# Substitutions in a minibinder against a Spirochaetota PIN domain nuclease

The starting design is a 64-residue minibinder of three helices. It lays its third helix across a largely helical surface of the target, a PIN domain nuclease from a Spirochaetota bacterium. All structures and binding effects described here are computed, and none has been measured in a laboratory.

Target sequence: MNGILVDTSIWISFFKGDNCAKPLQSMIESNLICTNELILAEMIPSLEYQNEDHLINLLHHVELQKISIDWNGIIDMQVKNLRNGINRVGLPDLIIAQNAIHYESLLFTLDKHFRLMSKYFRLKLYQQ

Starting binder sequence: MKEFFEKLQKMSLKELDELSKKEFKEYKKYKKSKDGDEDKIKEAQLKLLYINYIMFKKEAEEKQ

Folding the sequences together gives this model.
């Protein structure tokens, strides 16, 4: 297993203390989690504004799955989504899905778009 | 590394802050070395991950 990619929705849920993010604690303790530049870019600006220095430092020391975008692959992925009735998936989510597929990591997320996509791509999701 | 994690849970925020600064200095030292040992870099990175995670949790508990 090449790690558990934790997206922004899970991180936010975890900071709020929500039960759906409880598995994240054991994943961190077992050194199973990873991140990428897009997830960091989504999270860090508001954490800086809120002066959450420890969270920012935590995120910077999570294992990084570097993003390398295959733009033709992103286009093909979105065409396939539309042909299968999966609508309104934003570019950030497509890039996250591509990153998870490339590294063969499990995606831990609350976003139902990824659940729908997992039927049509080699996108593996952490199941609670 | 489990023993290290358990030790962190017993430390105060002040002690954790001091340890974080020490470990970050070591992390930077290993990253800049010509003979940089990737195992030492990864170990330092994991220590910093755990230190900051525990500091976050302790601060969150104090704000409750």
């Amino acid at each position: 297993m090449n790690g558990i990619l934790v997206d922004t929705s899970i991180w936010i849920s975890f900071f709020k203390g929500d039960n759906c993010a409880k598995p994240l604690q054991s994943m961190i303790e077992s050194n199973l989690i990873c991140t990428n530049e897009l997830i960091l870019a989504e999270m860090i600006p508001s954490l800086e504004y809120q002066n959450e220095d420890h969270l920012i430092n935590l995120l910077h020391h999570v294992e990084l799955q570097k993003i390398s975008i295959d733009w033709n692959g992103i286009i093909d992925m979105q065409v396939k989504n539309l042909r299968n009735g999966i609508n309104r998936v934003g570019l950030p989510d497509l890039i996250i899905a591509q990153n998870a597929i490339h590294y063969e990591s499990l995606l831990f997320t609350l976003d139902k778009h990824f659940r729908l996509m997992s039927k049509y791509f080699r996108l593996k999701l952490y199941q609670q | 590394m489990k023993e290290f994690f358990e030790k962190l849970q017993k430390m105060s925020l002040k002690e954790l802050d001091e340890l974080s600064k020490k470990e970050f200095k070591e992390y930077k030292k290993y990253k800049k070395s010509k003979d940089g040992d990737e195992d030492k870099i990864k170990e330092a990175q994991l220590k910093l991950l755990y230190i900051n995670y525990i500091m976050f949790k302790k601060e969150a508990e104090e704000k409750q």

In the middle of helix 3, binder L49, N52 and Y53 gather around target L58. Toward one end, binder Q45 and L48 meet target H61, while binder L46 and Y50 reach target N31 and E29, respectively. Toward the other, binder M55 and E59 lie against target H54, and binder F56 against target L55. Helix 1 adds F5 at target E29, and helix 2 adds F24 and Y27 at target H61. Below, target residues are always marked as such, and all others belong to the binder.

1. L49I+F56Y+K57D greatly reduces predicted binding relative to the starting design. Beforehand, L49 rests on target L58, H61 and V62, F56 rests on target L55, and K57 only grazes target Q25. The mutant cannot be placed reliably on the target, so there are no new contacts to show which substitution is responsible.

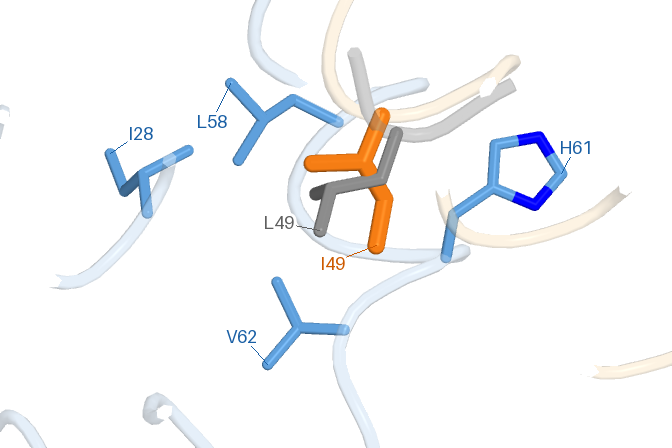
L49I beside target I28, L58, H61 and V62, with the old side chain in gray, the new one in orange and target residues in blue. Throughout, dashed lines are the polar contacts of just the one model drawn; the text goes by what most predictions agree on, which may be fewer bonds.

2. With F5I+Y27F+L48Q+N52M, computed binding goes down sharply. The original residues span the interface: F5 at target E29, Y27 and L48 at target H61, and N52 at target N57 and L58. No dependable binding mode emerges, and the four effects cannot be separated.

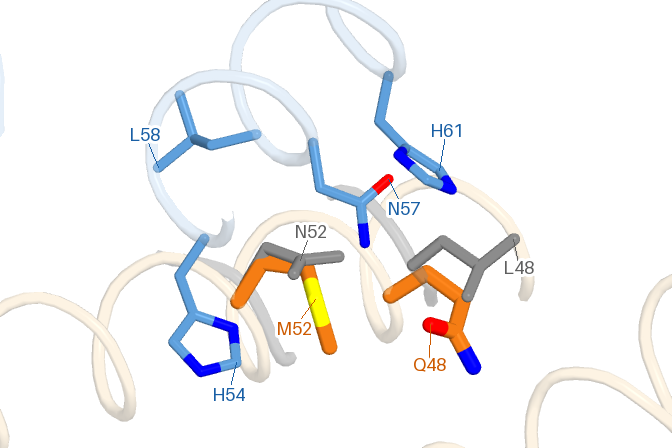
N52M and L48Q near target H54, N57, L58 and H61.

3. Q45R improves predicted binding. Arginine keeps the glutamine's packing against target H61 and its hydrogen bond to that residue's backbone, and adds a salt bridge to target E63. A longer, positive side chain probably suits this acidic loop residue well enough to outweigh the loss of contact between F24 and target H61. This mutant becomes the running best.

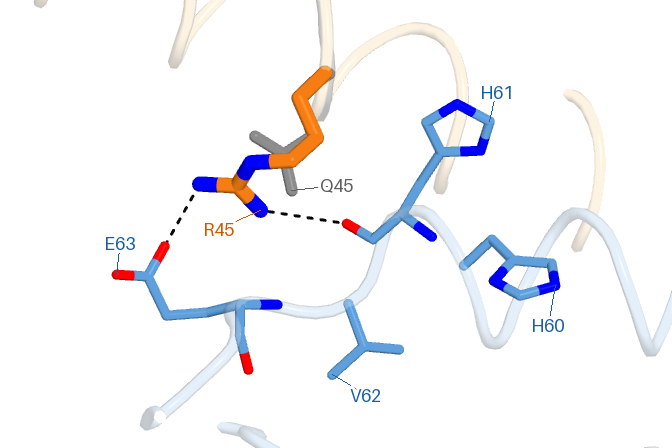
Q45R with target H60, H61, V62 and E63.

4. Y50K increases predicted affinity. The tyrosine lies against target E29 and hydrogen-bonds to its backbone, whereas lysine runs along target I28 and E29 and hydrogen-bonds to target N31. Nearby, F5 and Y53 both gain contact with target Q25, in the case of Y53 with a hydrogen bond. The slimmer, flexible side chain may let its neighbors settle closer. Y50K is carried forward with Q45R.

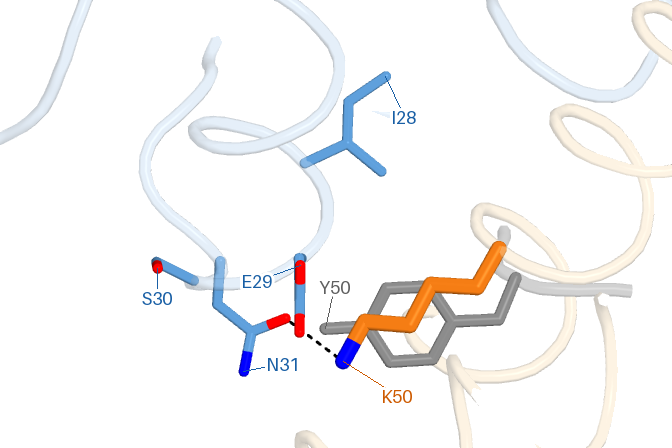
Y50K with target I28, E29, S30 and N31.

5. N52L is far inferior by the score. Asparagine sits against target N57 and L58, and with leucine the complex has no reliable arrangement. The two side chains are similar in size, which suggests that the polarity or flat shape of the amide matters here.

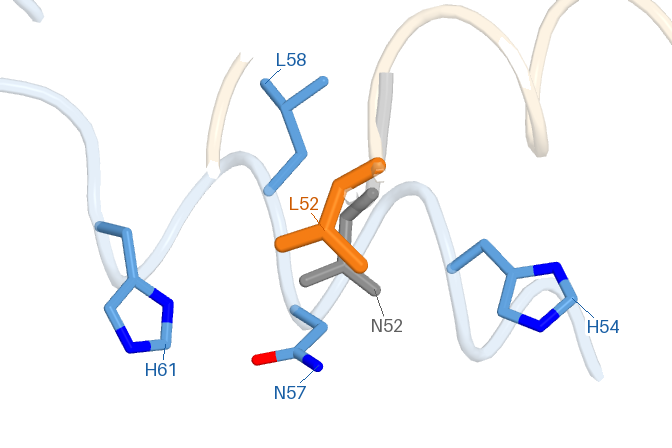
N52L among target H54, N57, L58 and H61.

6. F5H causes a large decrease in predicted affinity. Phenylalanine covers target Q25 and E29, but histidine retains only the latter. K50 also shifts, exchanging its packing on target I28 and E29 and its bond to target N31 for a hydrogen bond to the backbone of target E29. The larger, nonpolar ring may help hold this whole edge of the interface in place.

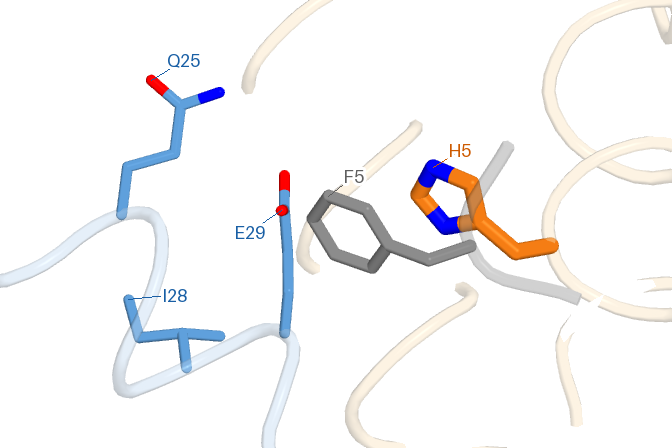
F5H facing target Q25, I28 and E29.

7. L49Q+Y53F+M55Q leaves predicted binding essentially unchanged. Q49 loses the leucine's contact with target I28 but hydrogen-bonds to the backbone of target H61. F53 keeps the ring's packing without the bond to target Q25, and Q55 adds a hydrogen bond to target H54, while R45 stops packing against target E63. These gains and losses may cancel, or each may be small. The running best stands.

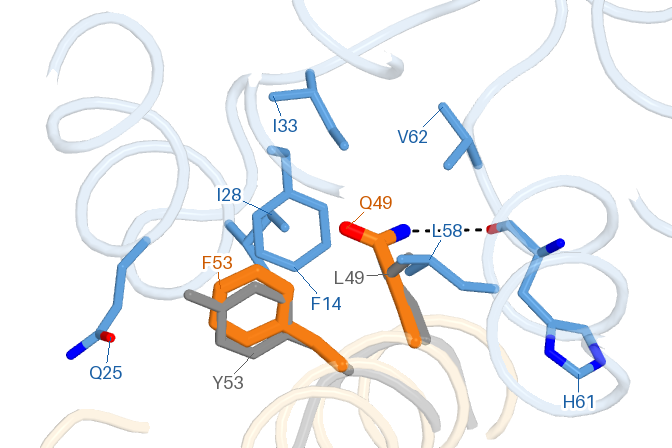
Y53F and L49Q with target F14, Q25, I28, L58, H61 and V62.

8. For L46Y+K50G+F56L+E59D, computed binding goes down steeply. Y46 gains a hydrogen bond to the backbone of target E29, but G50 gives up the lysine's hold on target I28, E29 and N31. L56 touches target H54 in place of target F15, and the shorter D59 bonds to target H54 without packing against it. F5 and R45 lose contacts too. Removal of the lysine and the aromatic ring plausibly contributes, though neither is tested alone.

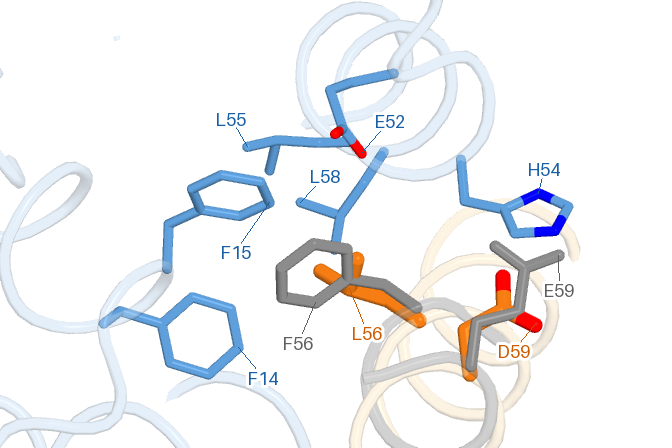
F56L and E59D near target F14, F15, H54 and L55.

9. F5R+L46H+L49Q+Y53W reduces predicted binding. R5 and K57 form salt bridges with target E29, H46 stays on target N31, Q49 hydrogen-bonds to target N31 and H61, and W53 extends to target E29. Against this, the packing of F5 on target Q25 and E29 disappears, as does that of K50 on target I28 and E29. The new polar contacts apparently do not repay the disturbed packing.

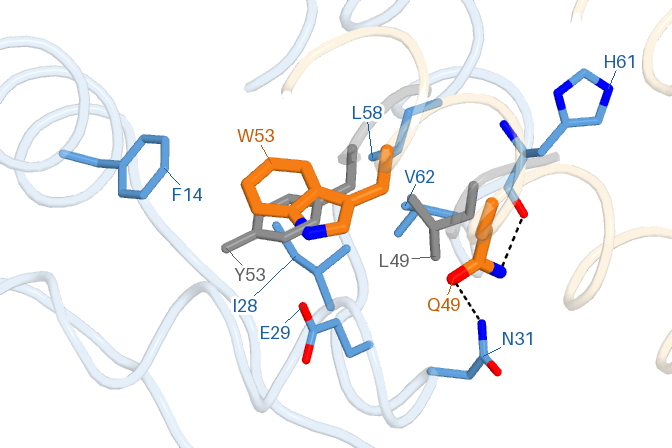
Y53W and L49Q with target F14, I28, E29, N31, L58 and H61.

10. E6K+L49Q+K57V is superior by the score. Q49 keeps the leucine's contacts with target L58, H61 and V62, trades target I28 for target I33, and hydrogen-bonds to the backbone of target H61. V57, like the lysine before it, touches target F14, perhaps as a better nonpolar partner for the ring. Position 6 makes no lasting contact in either form, and R45 loses its salt bridge to target E63. The gain cannot be assigned to one substitution, and all three join the running best.

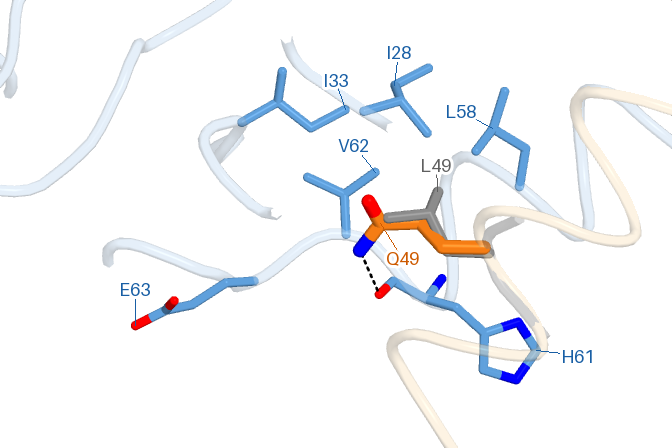
L49Q among target I28, I33, L58, H61 and V62.

11. With M1I+F56W+K63F, predicted affinity decreases greatly. Position 1 remains at the fringe of the interface, W56 meets the same target F14, F15 and L55 as phenylalanine, and F63 loses the lysine's faint contact with target E52. V57 comes away from target F14, possibly displaced by the bulkier tryptophan, but the contacts do not explain so large a drop.

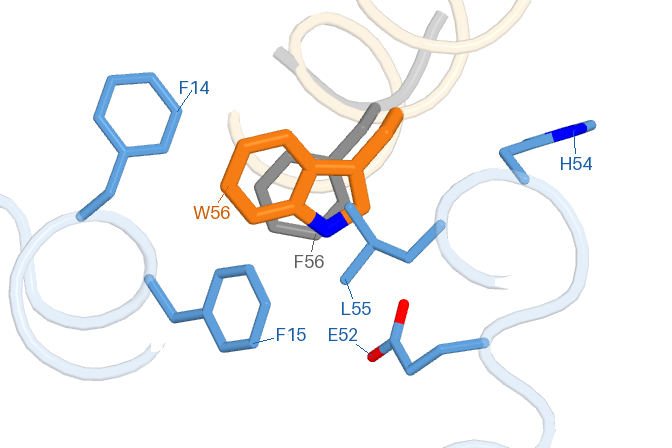
F56W against target F14, F15, H54 and L55.

12. K63R leaves computed binding about level. Lysine and arginine carry the same charge, and both merely brush target E52. The substitution is not retained at this step.

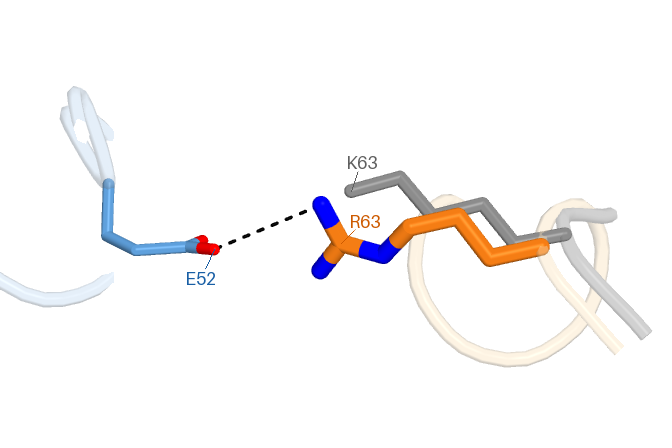
K63R beside target E52.

13. Q9L+N52I+F56Y+E59A strongly reduces predicted binding. L9 loses a marginal contact with target Q25, I52 spreads onto target H54 and H61, and Y56 leaves target F15 for target H54. A59 cannot hydrogen-bond to target H54, and K50 slips off target I28. Mutant 5 makes the nonpolar residue at position 52 a likely contributor despite its wider contacts, although the others may share the cost.

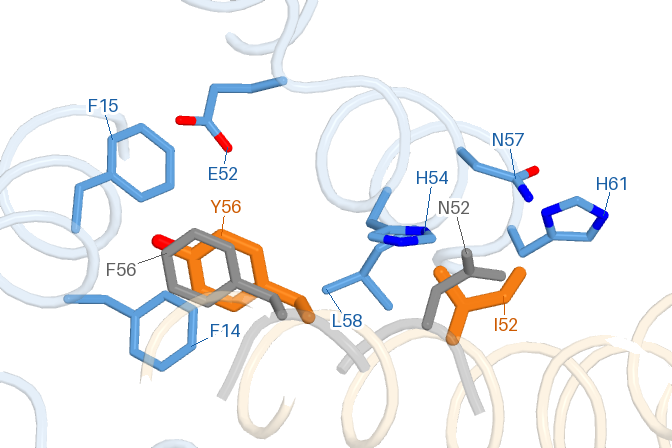
F56Y and N52I with target F14, F15, H54, N57, L58 and H61.

14. K2V+L46M+K50T+F56G is markedly inferior by the score. In the running best, K2 touches target E29, L46 touches target N31, and K50 hydrogen-bonds to target N31 and the backbone of target I28. Glycine removes the ring that covers target F14, F15 and L55 and may also loosen helix 3. The mutant has no trustworthy placement from which to check these explanations.

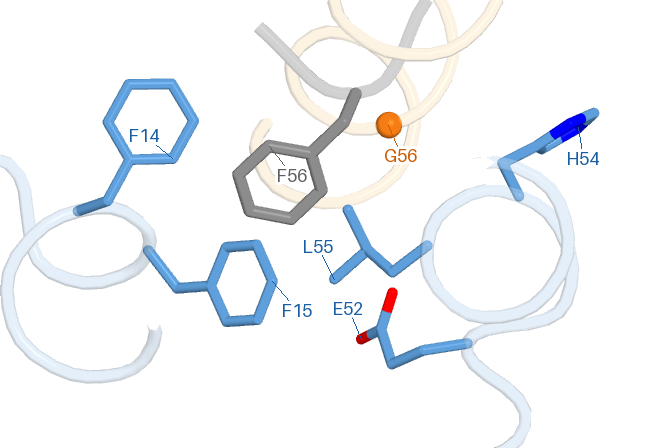
F56G near target F14, F15, H54 and L55.

15. With S20E+F24D+M55Q+K63R, computed binding goes up. E20 just reaches target N57, Q55 stays against target H54, and R63 now forms a salt bridge with target E52. Positions 24 and 27, both touching target H61 beforehand, withdraw from it, and N52 gains a hydrogen bond to it. Since K63R alone is neutral in mutant 12, the gain probably depends on the helix 2 substitutions or on the combination. All four are carried forward.

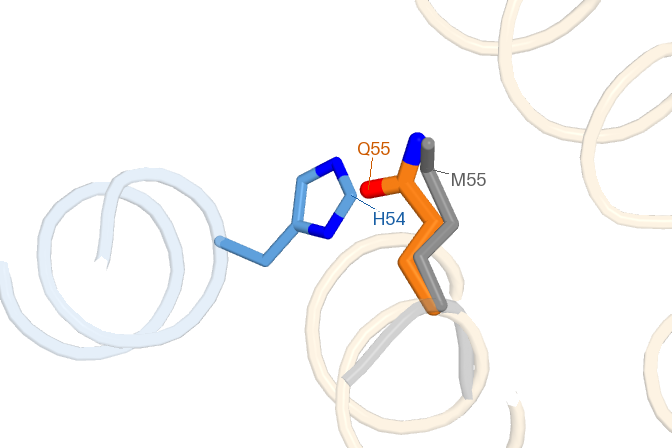
M55Q beside target H54.

16. The reversion Q55M leaves predicted affinity about the same. Either side chain lies against target H54. With methionine, Y27 returns to target H61 and N52 loses its hydrogen bond there, so neither Q55 nor that bond appears essential to the preceding gain. The running best keeps Q55.

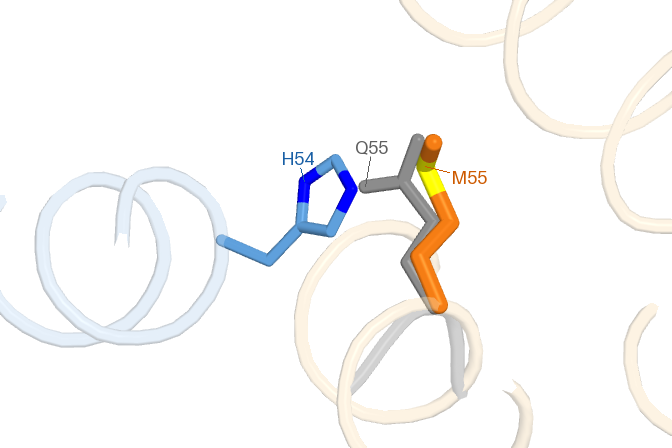
Q55M beside target H54.

17. Y53F is roughly equivalent by the score. Phenylalanine preserves the packing against target F14, Q25, I28 and L58 and lacks only the hydrogen bond to target Q25. The ring therefore seems to matter more than its hydroxyl. Y53 stays.

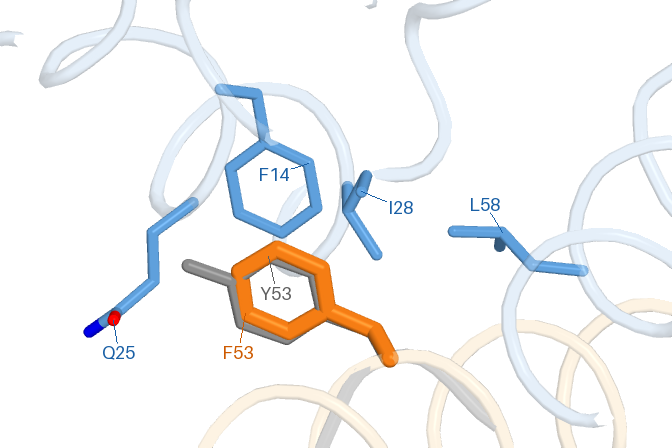
Y53F among target F14, Q25, I28 and L58.

18. After E59L, predicted binding is effectively unchanged. Glutamate lies against target H54 and hydrogen-bonds to it, whereas leucine hardly reaches it. This bond near the end of the helix probably adds little, perhaps because water competes for it. E59 is kept.

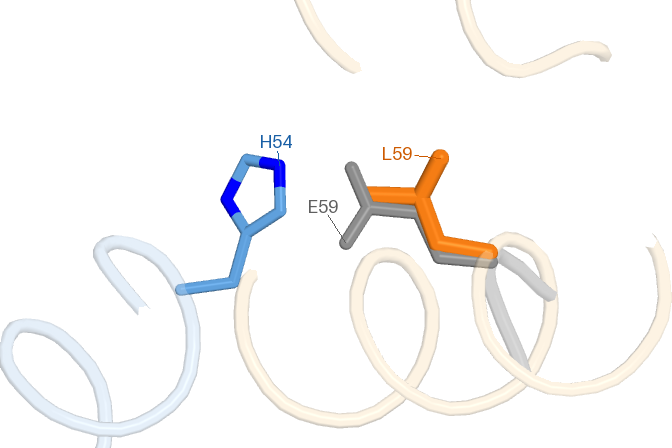
E59L beside target H54.

19. Y53W decreases predicted affinity. Tryptophan keeps the tyrosine's contacts, including a hydrogen bond to target Q25, and also reaches target L24, while N52 gains a bond to the backbone of target L58. However, Q49 parts from target I33 and V57 from target F14. The larger ring may push its neighbors off the surface, which would also fit mutant 9. It is not adopted.

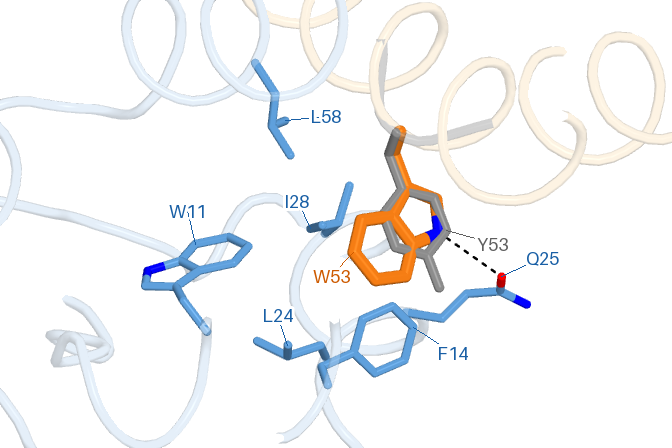
Y53W among target F14, L24, Q25, I28 and L58.

The best design overall is mutant 15, which differs from the start by E6K+S20E+F24D+Q45R+L49Q+Y50K+M55Q+K57V+K63R. Its predicted binding is greatly improved over the starting design, and its interface is modelled with confidence.

Final binder sequence: MKEFFKKLQKMSLKELDELEKKEDKEYKKYKKSKDGDEDKIKEARLKLQKINYIQFVKEAEERQ

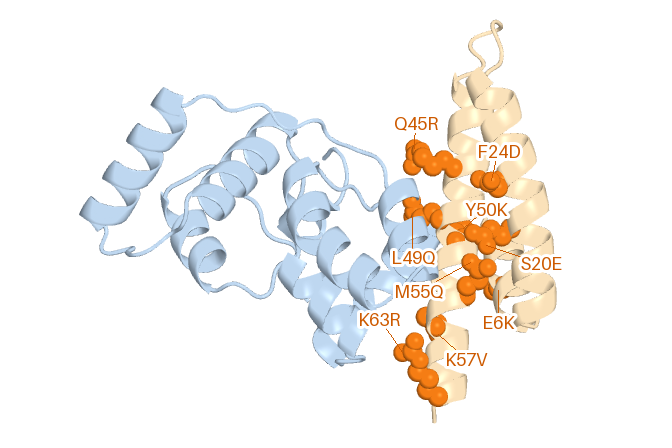
The final complex, with the target in pale blue, the binder in pale orange and side chains that differ from the start as orange spheres.

On this target, the predictions favor a helix that presents moderately sized aromatic rings to the nonpolar patch of target F14, F15, I28, L55 and L58. Position 53 accepts tyrosine or phenylalanine. Position 56 appears to need phenylalanine, since every mutant replacing it fares much worse, though always alongside other substitutions. Asparagine is favored at position 52, next to target N57 and L58, and phenylalanine at position 5, over target Q25 and E29.

Around this center, the predictions favor long polar side chains that reach the target's loops. The clearest cases are arginine at position 45, by target H61 and E63, and lysine at position 50, by target I28, E29 and N31. Q49, V57 and R63 belong to favorable combinations but have no demonstrated benefit alone. Positions 55 and 59, at target H54, tolerate both the polar and the nonpolar residues tested singly. The changes to avoid are a nonpolar residue at 52, histidine at 5, tryptophan at 53 and probably any replacement of F56. Added contacts are a poor guide to predicted affinity when they come at the expense of neighboring packing.